# Mutations in a nanobody against a bacterial pyridoxamine 5'-phosphate oxidase domain protein

The target surface covered by this nanobody runs from the end of a helix, across a short loop, to neighboring strands. It offers exposed backbone at the helix end and charged and polar side chains along the strands. The target is a bacterial pyridoxamine 5'-phosphate oxidase N-terminal domain-containing protein.

Target sequence: MIDEAVRAVLAQEGSAAFVTQGPGGPHLVATWQSYLRVLDDATLAFPAGGYRKTEENLRAGSPVQMILGAKEPRASGYRLSGRAELQADTPIHAELKQRFPWCRAAVVLHVTQVEKVLG

Starting nanobody (VHH): QVQLQESGGGLVQAGGSLRLSCTTSGFTSSIFAMSWFRQAPGEEREFVGRIVAGNGYTRYADSVKGRFTISRDNAKNTFYLQMNSLKTEDTAVYYCAAETFRGPGTYWGQGTQVTVSS

Backbone model:
């Protein structure tokens, strides 16, 4: 799932845009690719602190689609699809909070599909 | 082998209550959410409600809101649908359906009949 090609994109600076679904329709927000921590071949985590509607949608079990990409050294981009949960007071939340003191919870994204969308 | 087994259906008088159970076994990935659906003869399957297993968040169809409650007993690998103030229009086969964190699609139970008499 999260293979060498995807990890190479995550190693580059850039934003990672993602969408959740709620009562008012899709809601698009972003994080930084450098904030994403790969936990295993199908799981990544990143800090949540300022996501109001996104957090509501995630608590309600919204599906997630995330776009990430890099222009260098070769242009490539991926769509990650999956399910996410908010974890508070867990080891990964504590680890993220050390780096990001504003982190109120870890978003843990369980990837079920990876699609190449650029390059 | 993944299995969902509904139980607790039967005949109940209008205004009465009934609790359905959905017992789970054989899952290799943790359950992300459990939904209840129902289907009356000649009708399409209708969403009833859903619980997100990890945080207990619930959502209900408008037709059952305030009357039906979904809950989970982690120790028994069982999800419940508590149905109160039952109406004849609640008569249907009720199905539980599980989504897992990893893996494709939705796993379905076999269904249990609920009949509400006037």
């Amino acid at each position: 799932m999260i293979d060498e090609a995807v990890r190479a994109v995550l190693a580059q600076e850039g934003s990672a845009a993602f969408v959740t679904q709620g009562p008012g329709g899709p809601h698009l927000v972003a994080t930084w690719q450098s904030y994403l921590r790969v936990l295993d071949d199908a799981t990544l985590a990143f800090p949540a602190g300022g996501y109001r509607k996104t957090e509501e949608n995630l608590r309600a079990g919204s599906p997630v689609q995330m776009i990430l990409g890099a222009k260098e050294p070769r242009a490539s981009g991926y769509r990650l699809s999956g399910r996410a949960e908010l974890q508070a007071d867990t080891p990964i939340h504590a680890e993220l909070k050390q780096r990001f003191p504003w982190c109120r919870a870890a978003v843990v994204l369980h990837v079920t599909q990876v699609e190449k969308v650029l390059g | 082998q993944v299995q969902l087994q509904e139980s607790g259906g039967g005949l109940v008088q209008a205004g009465g209550s009934l609790r359905l159970s959905c017992t789970t076994s054989g899952f290799t990935s943790s359950i992300f959410a459990m939904s209840w659906f129902r289907q009356a003869p000649g009708e399409e399957r209708e969403f009833v409600g859903r619980i997100v297993a990890g945080n207990g968040y619930t959502r209900y169809a408008d037709s059952v809101k305030g009357r039906f409650t979904i809950s989970r007993d982690n120790a028994k690998n069982t999800f419940y649908l508590q149905m109160n103030s039952l109406k004849t229009e609640d008569t249907a086969v009720y199905y539980c359906a599980a989504e897992t964190f990893r893996g494709p699609g939705t796993y379905w139970g076999q269904g249990t009949q609920v009949t509400v008499s006037s």

Numbering is sequential along each chain and follows no antibody scheme. All structures and binding outcomes here are computed, with none measured at the bench.

At the start, binder F32 in CDR1 rests against target G61 and R83. In CDR2, R50, V52, N55 and Y57 surround target R59, A60 and G61. In CDR3, E99 forms a salt bridge with target R83, and the T100 backbone hydrogen-bonds to the same residue. Binder F101 lies against target E85 and H110, while binder R102 reaches target D40 and T43.

Each mutant is made from, and compared with, the current lead: the best design so far.

## F101S

Problem: Binder F101 in CDR3 lies against target strand residues E85 and H110. What happens with serine in its place?

Solution: Predicted binding is greatly reduced, and no reliable binding pose emerges. Serine is small and polar, so it probably cannot replace the broad packing surface of the ring.

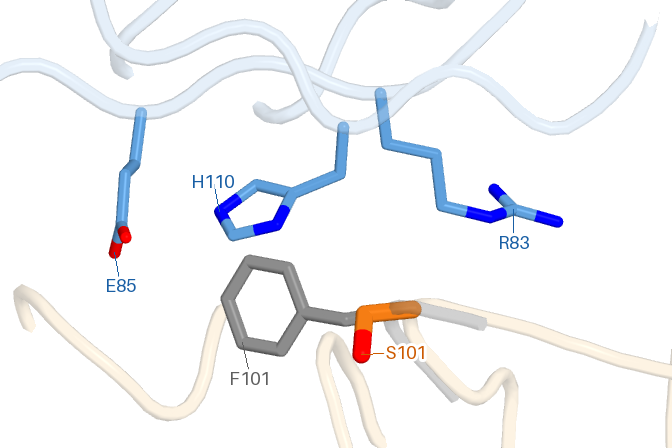
F101S is overlaid on the lead's pose, with the old side chain gray, the new one orange, and target R83, E85 and H110 blue. Only one of the repeated predictions is pictured each time, with dashes for its possible hydrogen bonds; the discussion ignores those that don't recur across predictions.

## G56D

Problem: Binder G56 in CDR2 has no consistent contact with the target. How does aspartate fare here?

Solution: The calculation disfavors it and cannot place the nanobody with confidence. No lost side-chain contact explains this. Glycine may permit a turn that positions its neighbors, binder N55 and Y57.

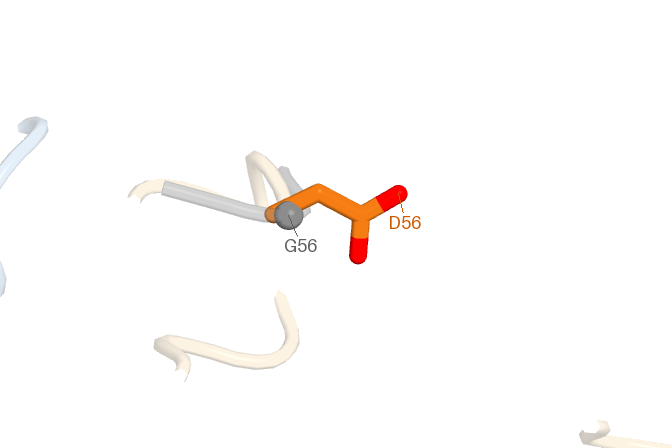
G56D is overlaid on the lead's pose, with no target residue near enough to draw.

## F101Y

Problem: Tyrosine adds a hydroxyl to binder F101, whose ring meets target E85 and H110. What is the effect?

Solution: The predicted effect is strongly negative, and the pose becomes uncertain. Aromatic character alone appears insufficient: the hydroxyl may crowd the site or be buried without a partner.

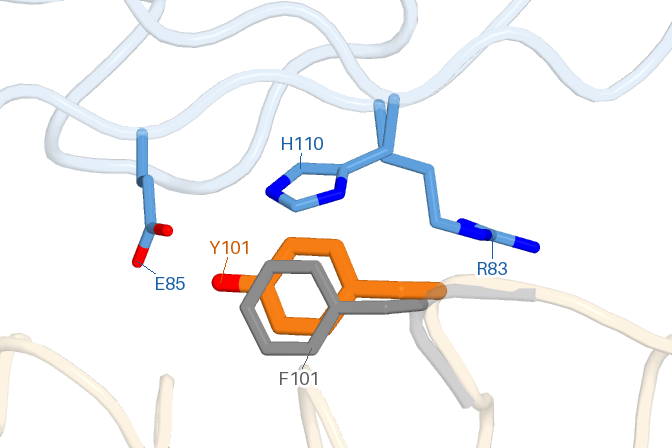
F101Y is set on the lead's pose beside target R83, E85 and H110.

## F101P

Problem: Proline replaces binder F101 opposite target E85 and H110. How does this mutant compare?

Solution: It is expected to be a much weaker binder, with no dependable placement. Proline removes the aromatic surface and restricts the backbone, and either change could unsettle CDR3.

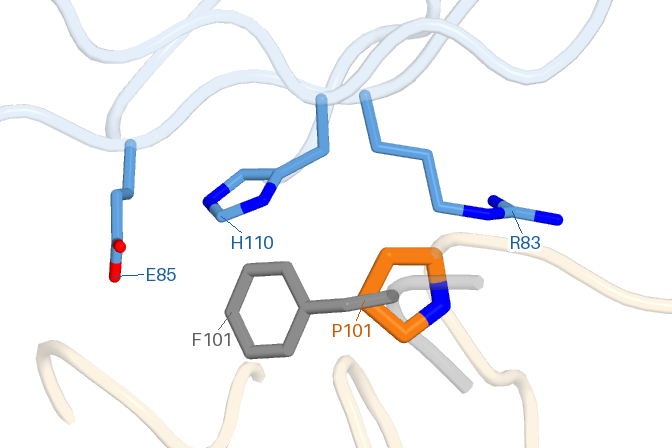
F101P is superimposed on the lead's pose near target R83, E85 and H110.

## G105D

Problem: Binder G105 in CDR3 makes no lasting target contact. What follows when it becomes aspartate?

Solution: Predicted binding is improved, and G105D is carried forward in the current lead. The aspartate has no stable target contact either, but the backbone of binder G103 gains a hydrogen bond to target R83. The benefit is probably indirect, with a less flexible residue favoring a loop shape that suits the strand.

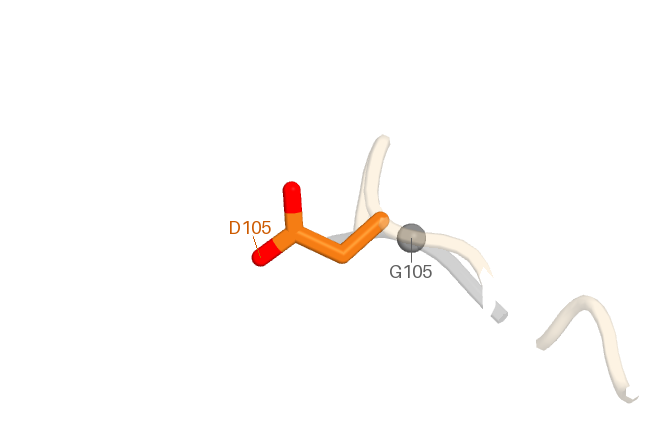
G105D is shown, with no target residue close enough to include.

## Y57D

Problem: Binder Y57 in CDR2 covers target R59 and A60 at the helix end. What does aspartate do here?

Solution: This mutation is expected to hurt badly, and it yields no trustworthy pose. Although aspartate can pair with arginine, that possibility seemingly cannot make up for the ring's packing.

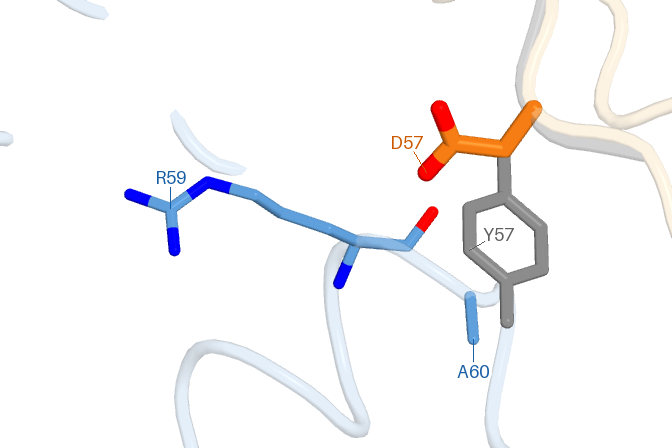
Y57D is overlaid on the lead's pose beside target R59 and A60.

## F101A

Problem: Alanine trims binder F101, which contacts target E85 and H110, to a methyl group. What is the result?

Solution: The calculation strongly disfavors the mutant and leaves its placement unresolved. A nonpolar side chain probably also needs enough reach to cover these strand residues.

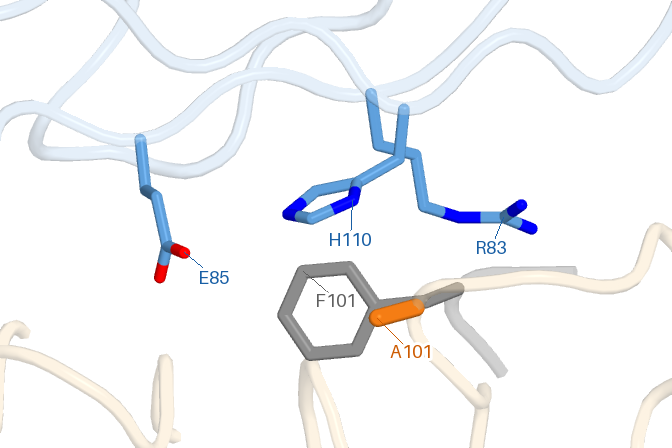
F101A appears with target R83, E85 and H110.

## R102K

Problem: Binder R102 in CDR3 forms a salt bridge with target D40. How does lysine compare?

Solution: Predicted binding is essentially unchanged, so the current lead keeps arginine. The lysine only grazes target T112, the salt bridge is gone, and binder R50 loses its hydrogen bond to the backbone of target A60. This suggests that neither interaction is essential.

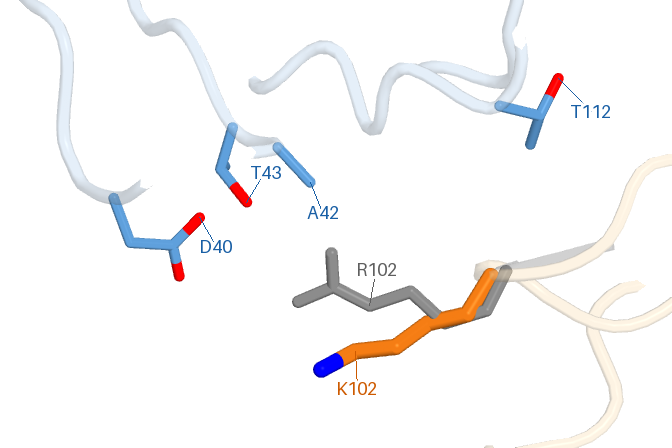
R102K is shown with target D40, A42, T43 and T112.

## R50Y

Problem: Binder R50 in CDR2 hydrogen-bonds to the backbone of target A60 and G61. What happens with tyrosine?

Solution: Predicted binding is sharply reduced, and no convincing pose remains. Arginine is well suited to the free carbonyls at a helix end. A rigid, neutral tyrosine probably cannot reproduce that fit.

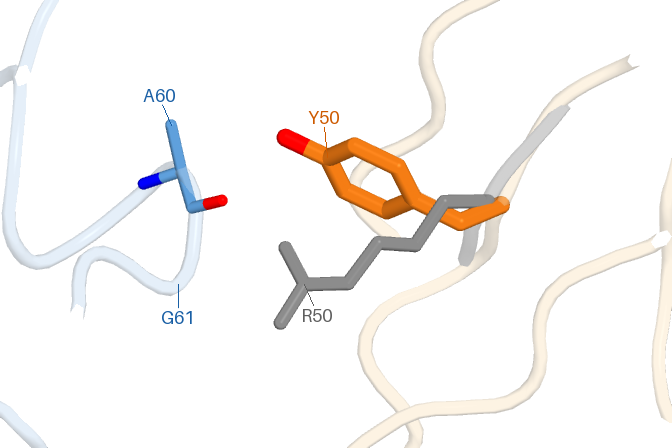
R50Y is placed on the lead's pose next to target A60 and G61.

## V52P

Problem: In the current lead, binder V52 in CDR2 lightly brushes target R59, A60 and G61. How does proline fare?

Solution: A far weaker binder is expected, with an uncertain pose. Such light contacts hardly explain so large a loss. Proline may instead distort the backbone leading into the CDR2 turn.

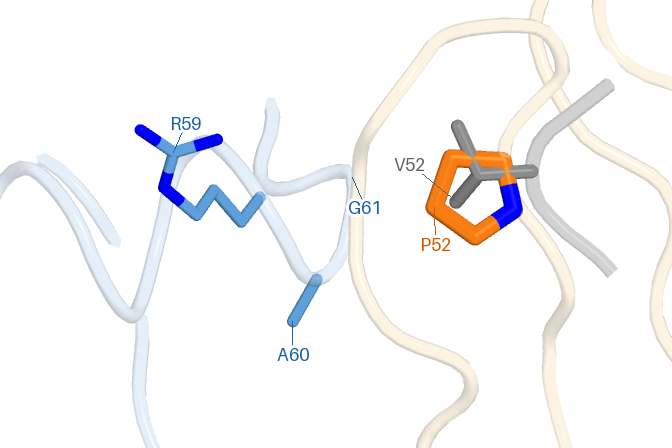
V52P appears beside target R59, A60 and G61.

## V52W

Problem: Tryptophan enlarges binder V52, which just reaches target R59, A60 and G61. What follows?

Solution: The predicted effect is large and negative, and the nanobody has no reliable placement. The space between CDR2 and the helix end may be too tight for an indole ring.

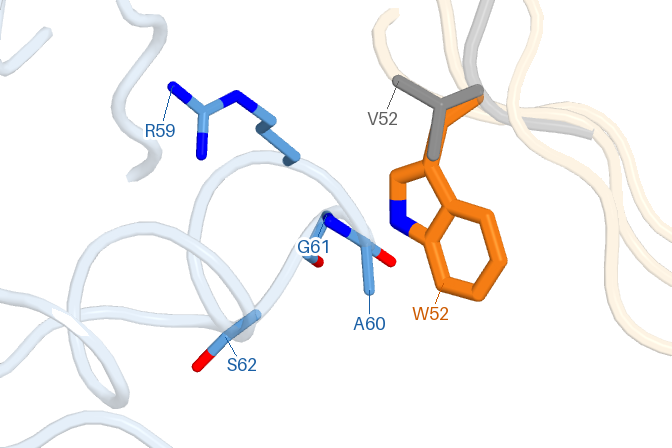
V52W is overlaid on the lead's pose with target R59, A60, G61 and S62.

## Y57Q

Problem: Binder Y57 rests on target R59 and A60. How does neutral, polar glutamine serve there?

Solution: Glutamine is heavily disfavored by the calculation, which finds no dependable pose. Since an uncharged replacement also fares poorly, loss of the ring is a likelier common cause than aspartate's charge.

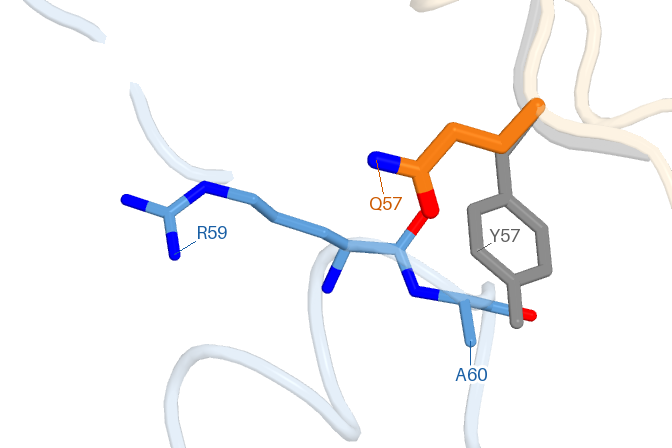
Y57Q is set on the lead's pose near target R59 and A60.

## Y57M

Problem: Methionine puts a flexible, nonpolar chain where binder Y57 meets target R59 and A60. What is the outcome?

Solution: Predicted binding is greatly reduced, with no well-defined complex. Hydrophobicity alone seems unable to replace tyrosine's flat face, which can lie along an arginine side chain.

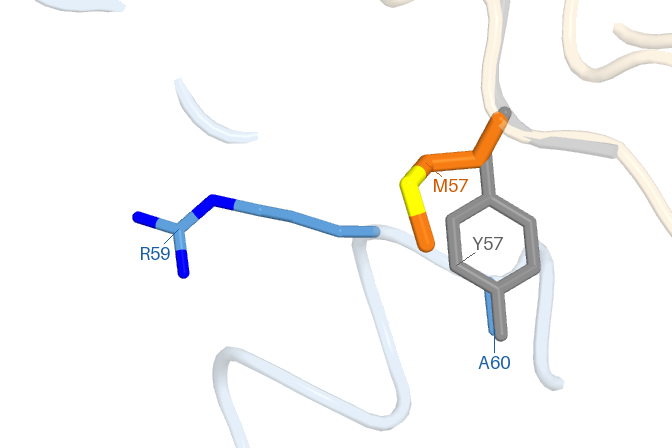
Y57M is shown with target R59 and A60.

## V52Q

Problem: Binder V52 skims target R59, A60 and G61. What does the longer, polar glutamine do?

Solution: It is expected to hurt considerably, and its pose is unresolved. Taken with proline and tryptophan, this suggests that compact, branched valine supports the shape of CDR2 in a confined space.

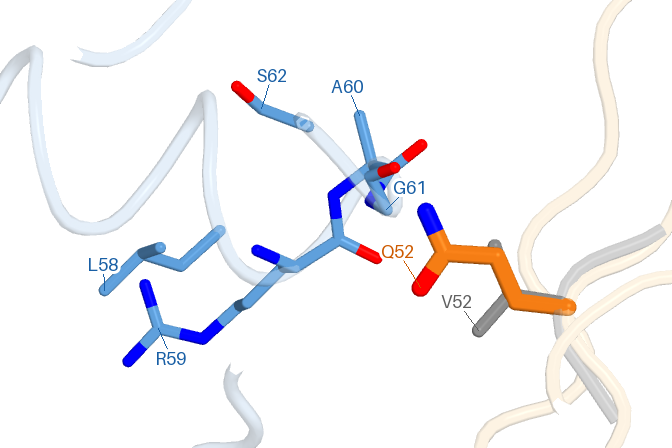
V52Q is superimposed on the lead's pose with target L58, R59, A60, G61 and S62.

## F32Y

Problem: Binder F32 in CDR1 sits against target G61 and R83. What does adding a hydroxyl change?

Solution: The mutant is expected to be a weaker binder. Tyrosine still meets target G61 and R83, so the contacts do not explain the loss. Partly burying the hydroxyl may carry a cost.

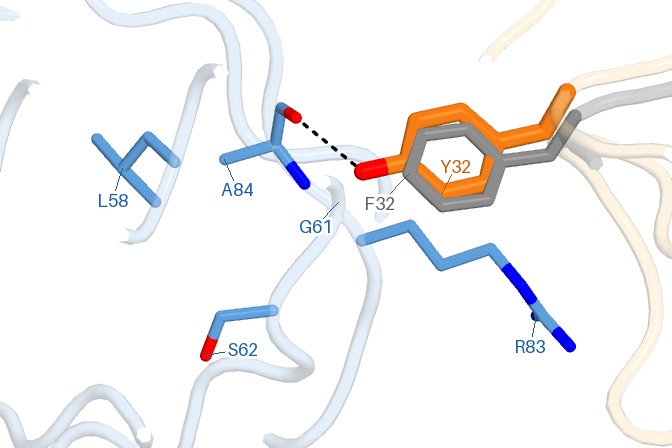
F32Y appears among target L58, G61, S62, R83 and A84.

## G103S

Problem: Binder G103 in CDR3 hydrogen-bonds through its backbone to target R83. How does serine compare?

Solution: The calculation favors serine, and G103S joins G105D in the current lead. The backbone bond persists, and binder P104 now settles against target T112. Serine may steady the loop in a shape that brings the proline onto the strand.

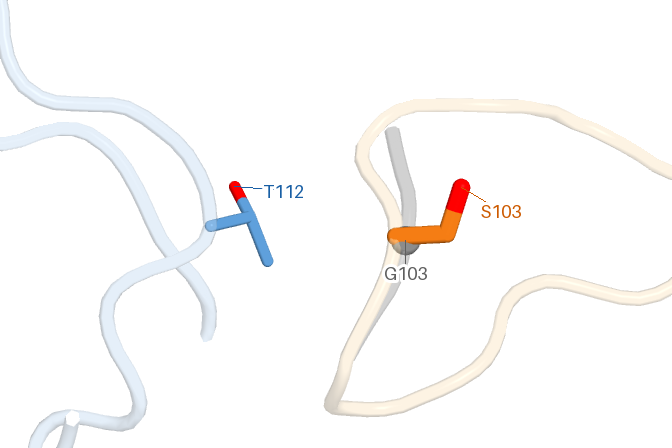
G103S is shown with target T112.

## Y57L

Problem: Branched, nonpolar leucine replaces binder Y57 against target R59 and A60. What is the effect?

Solution: The predicted effect is strongly negative, with no credible pose, so the current lead keeps tyrosine. Like the other replacements here, leucine lacks the flat aromatic surface that this patch appears to need.

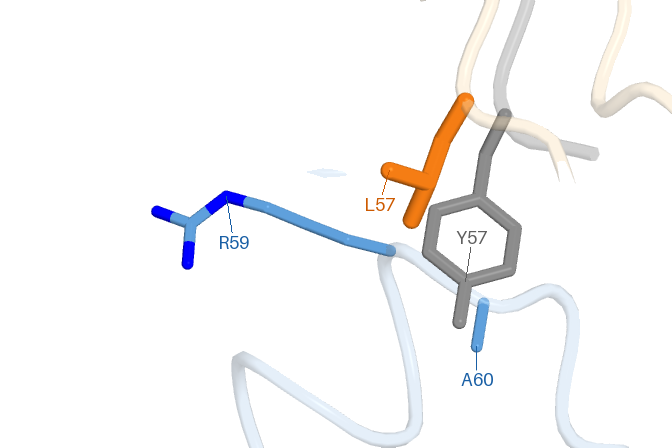
Y57L appears beside target R59 and A60.

## The resulting design

The best design overall is G103S/G105D. Its predicted binding is greatly improved over the start, although the modelled interface is only moderately confident.

Final sequence: QVQLQESGGGLVQAGGSLRLSCTTSGFTSSIFAMSWFRQAPGEEREFVGRIVAGNGYTRYADSVKGRFTISRDNAKNTFYLQMNSLKTEDTAVYYCAAETFRSPDTYWGQGTQVTVSS

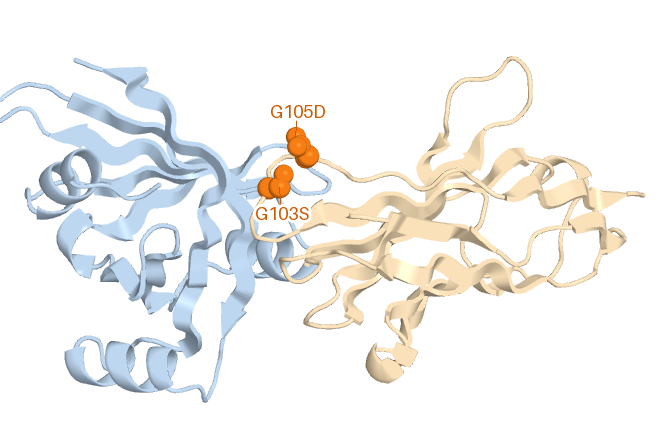
The whole complex shows the target in pale blue and the binder in pale orange, with the G103S/G105D side chains as orange spheres.

## What this target wants from a binder

At the helix end, the predictions favor hydrogen-bond donors beside an aromatic face. Binder R50 bonds to the backbone of target A60 and G61, binder N55 bonds to that of target R59, and binder Y57 covers target R59 and A60. Compact valine is preferred at binder position 52, probably as structural support.

Along the strands, the modelled interface centers on target R83, which meets the binder's F32 ring, E99 carboxylate, and T100 and S103 backbones. The roles of binder N55, E99 and T100 rest on contacts alone, since no mutant changes them. Phenylalanine is favored at binder position 32 and especially at 101, over target E85 and H110. Serine at binder position 103 and aspartate at 105 are favored too, probably for shaping CDR3, while the salt bridge from binder R102 appears dispensable.

The predictions argue against removing the rings at binder positions 57 and 101, putting tyrosine at 32, 50 or 101, and placing proline or longer side chains at 52. They also favor judging each glycine separately: replacing binder G103 and G105 as above is expected to help, whereas G56D is expected to hurt.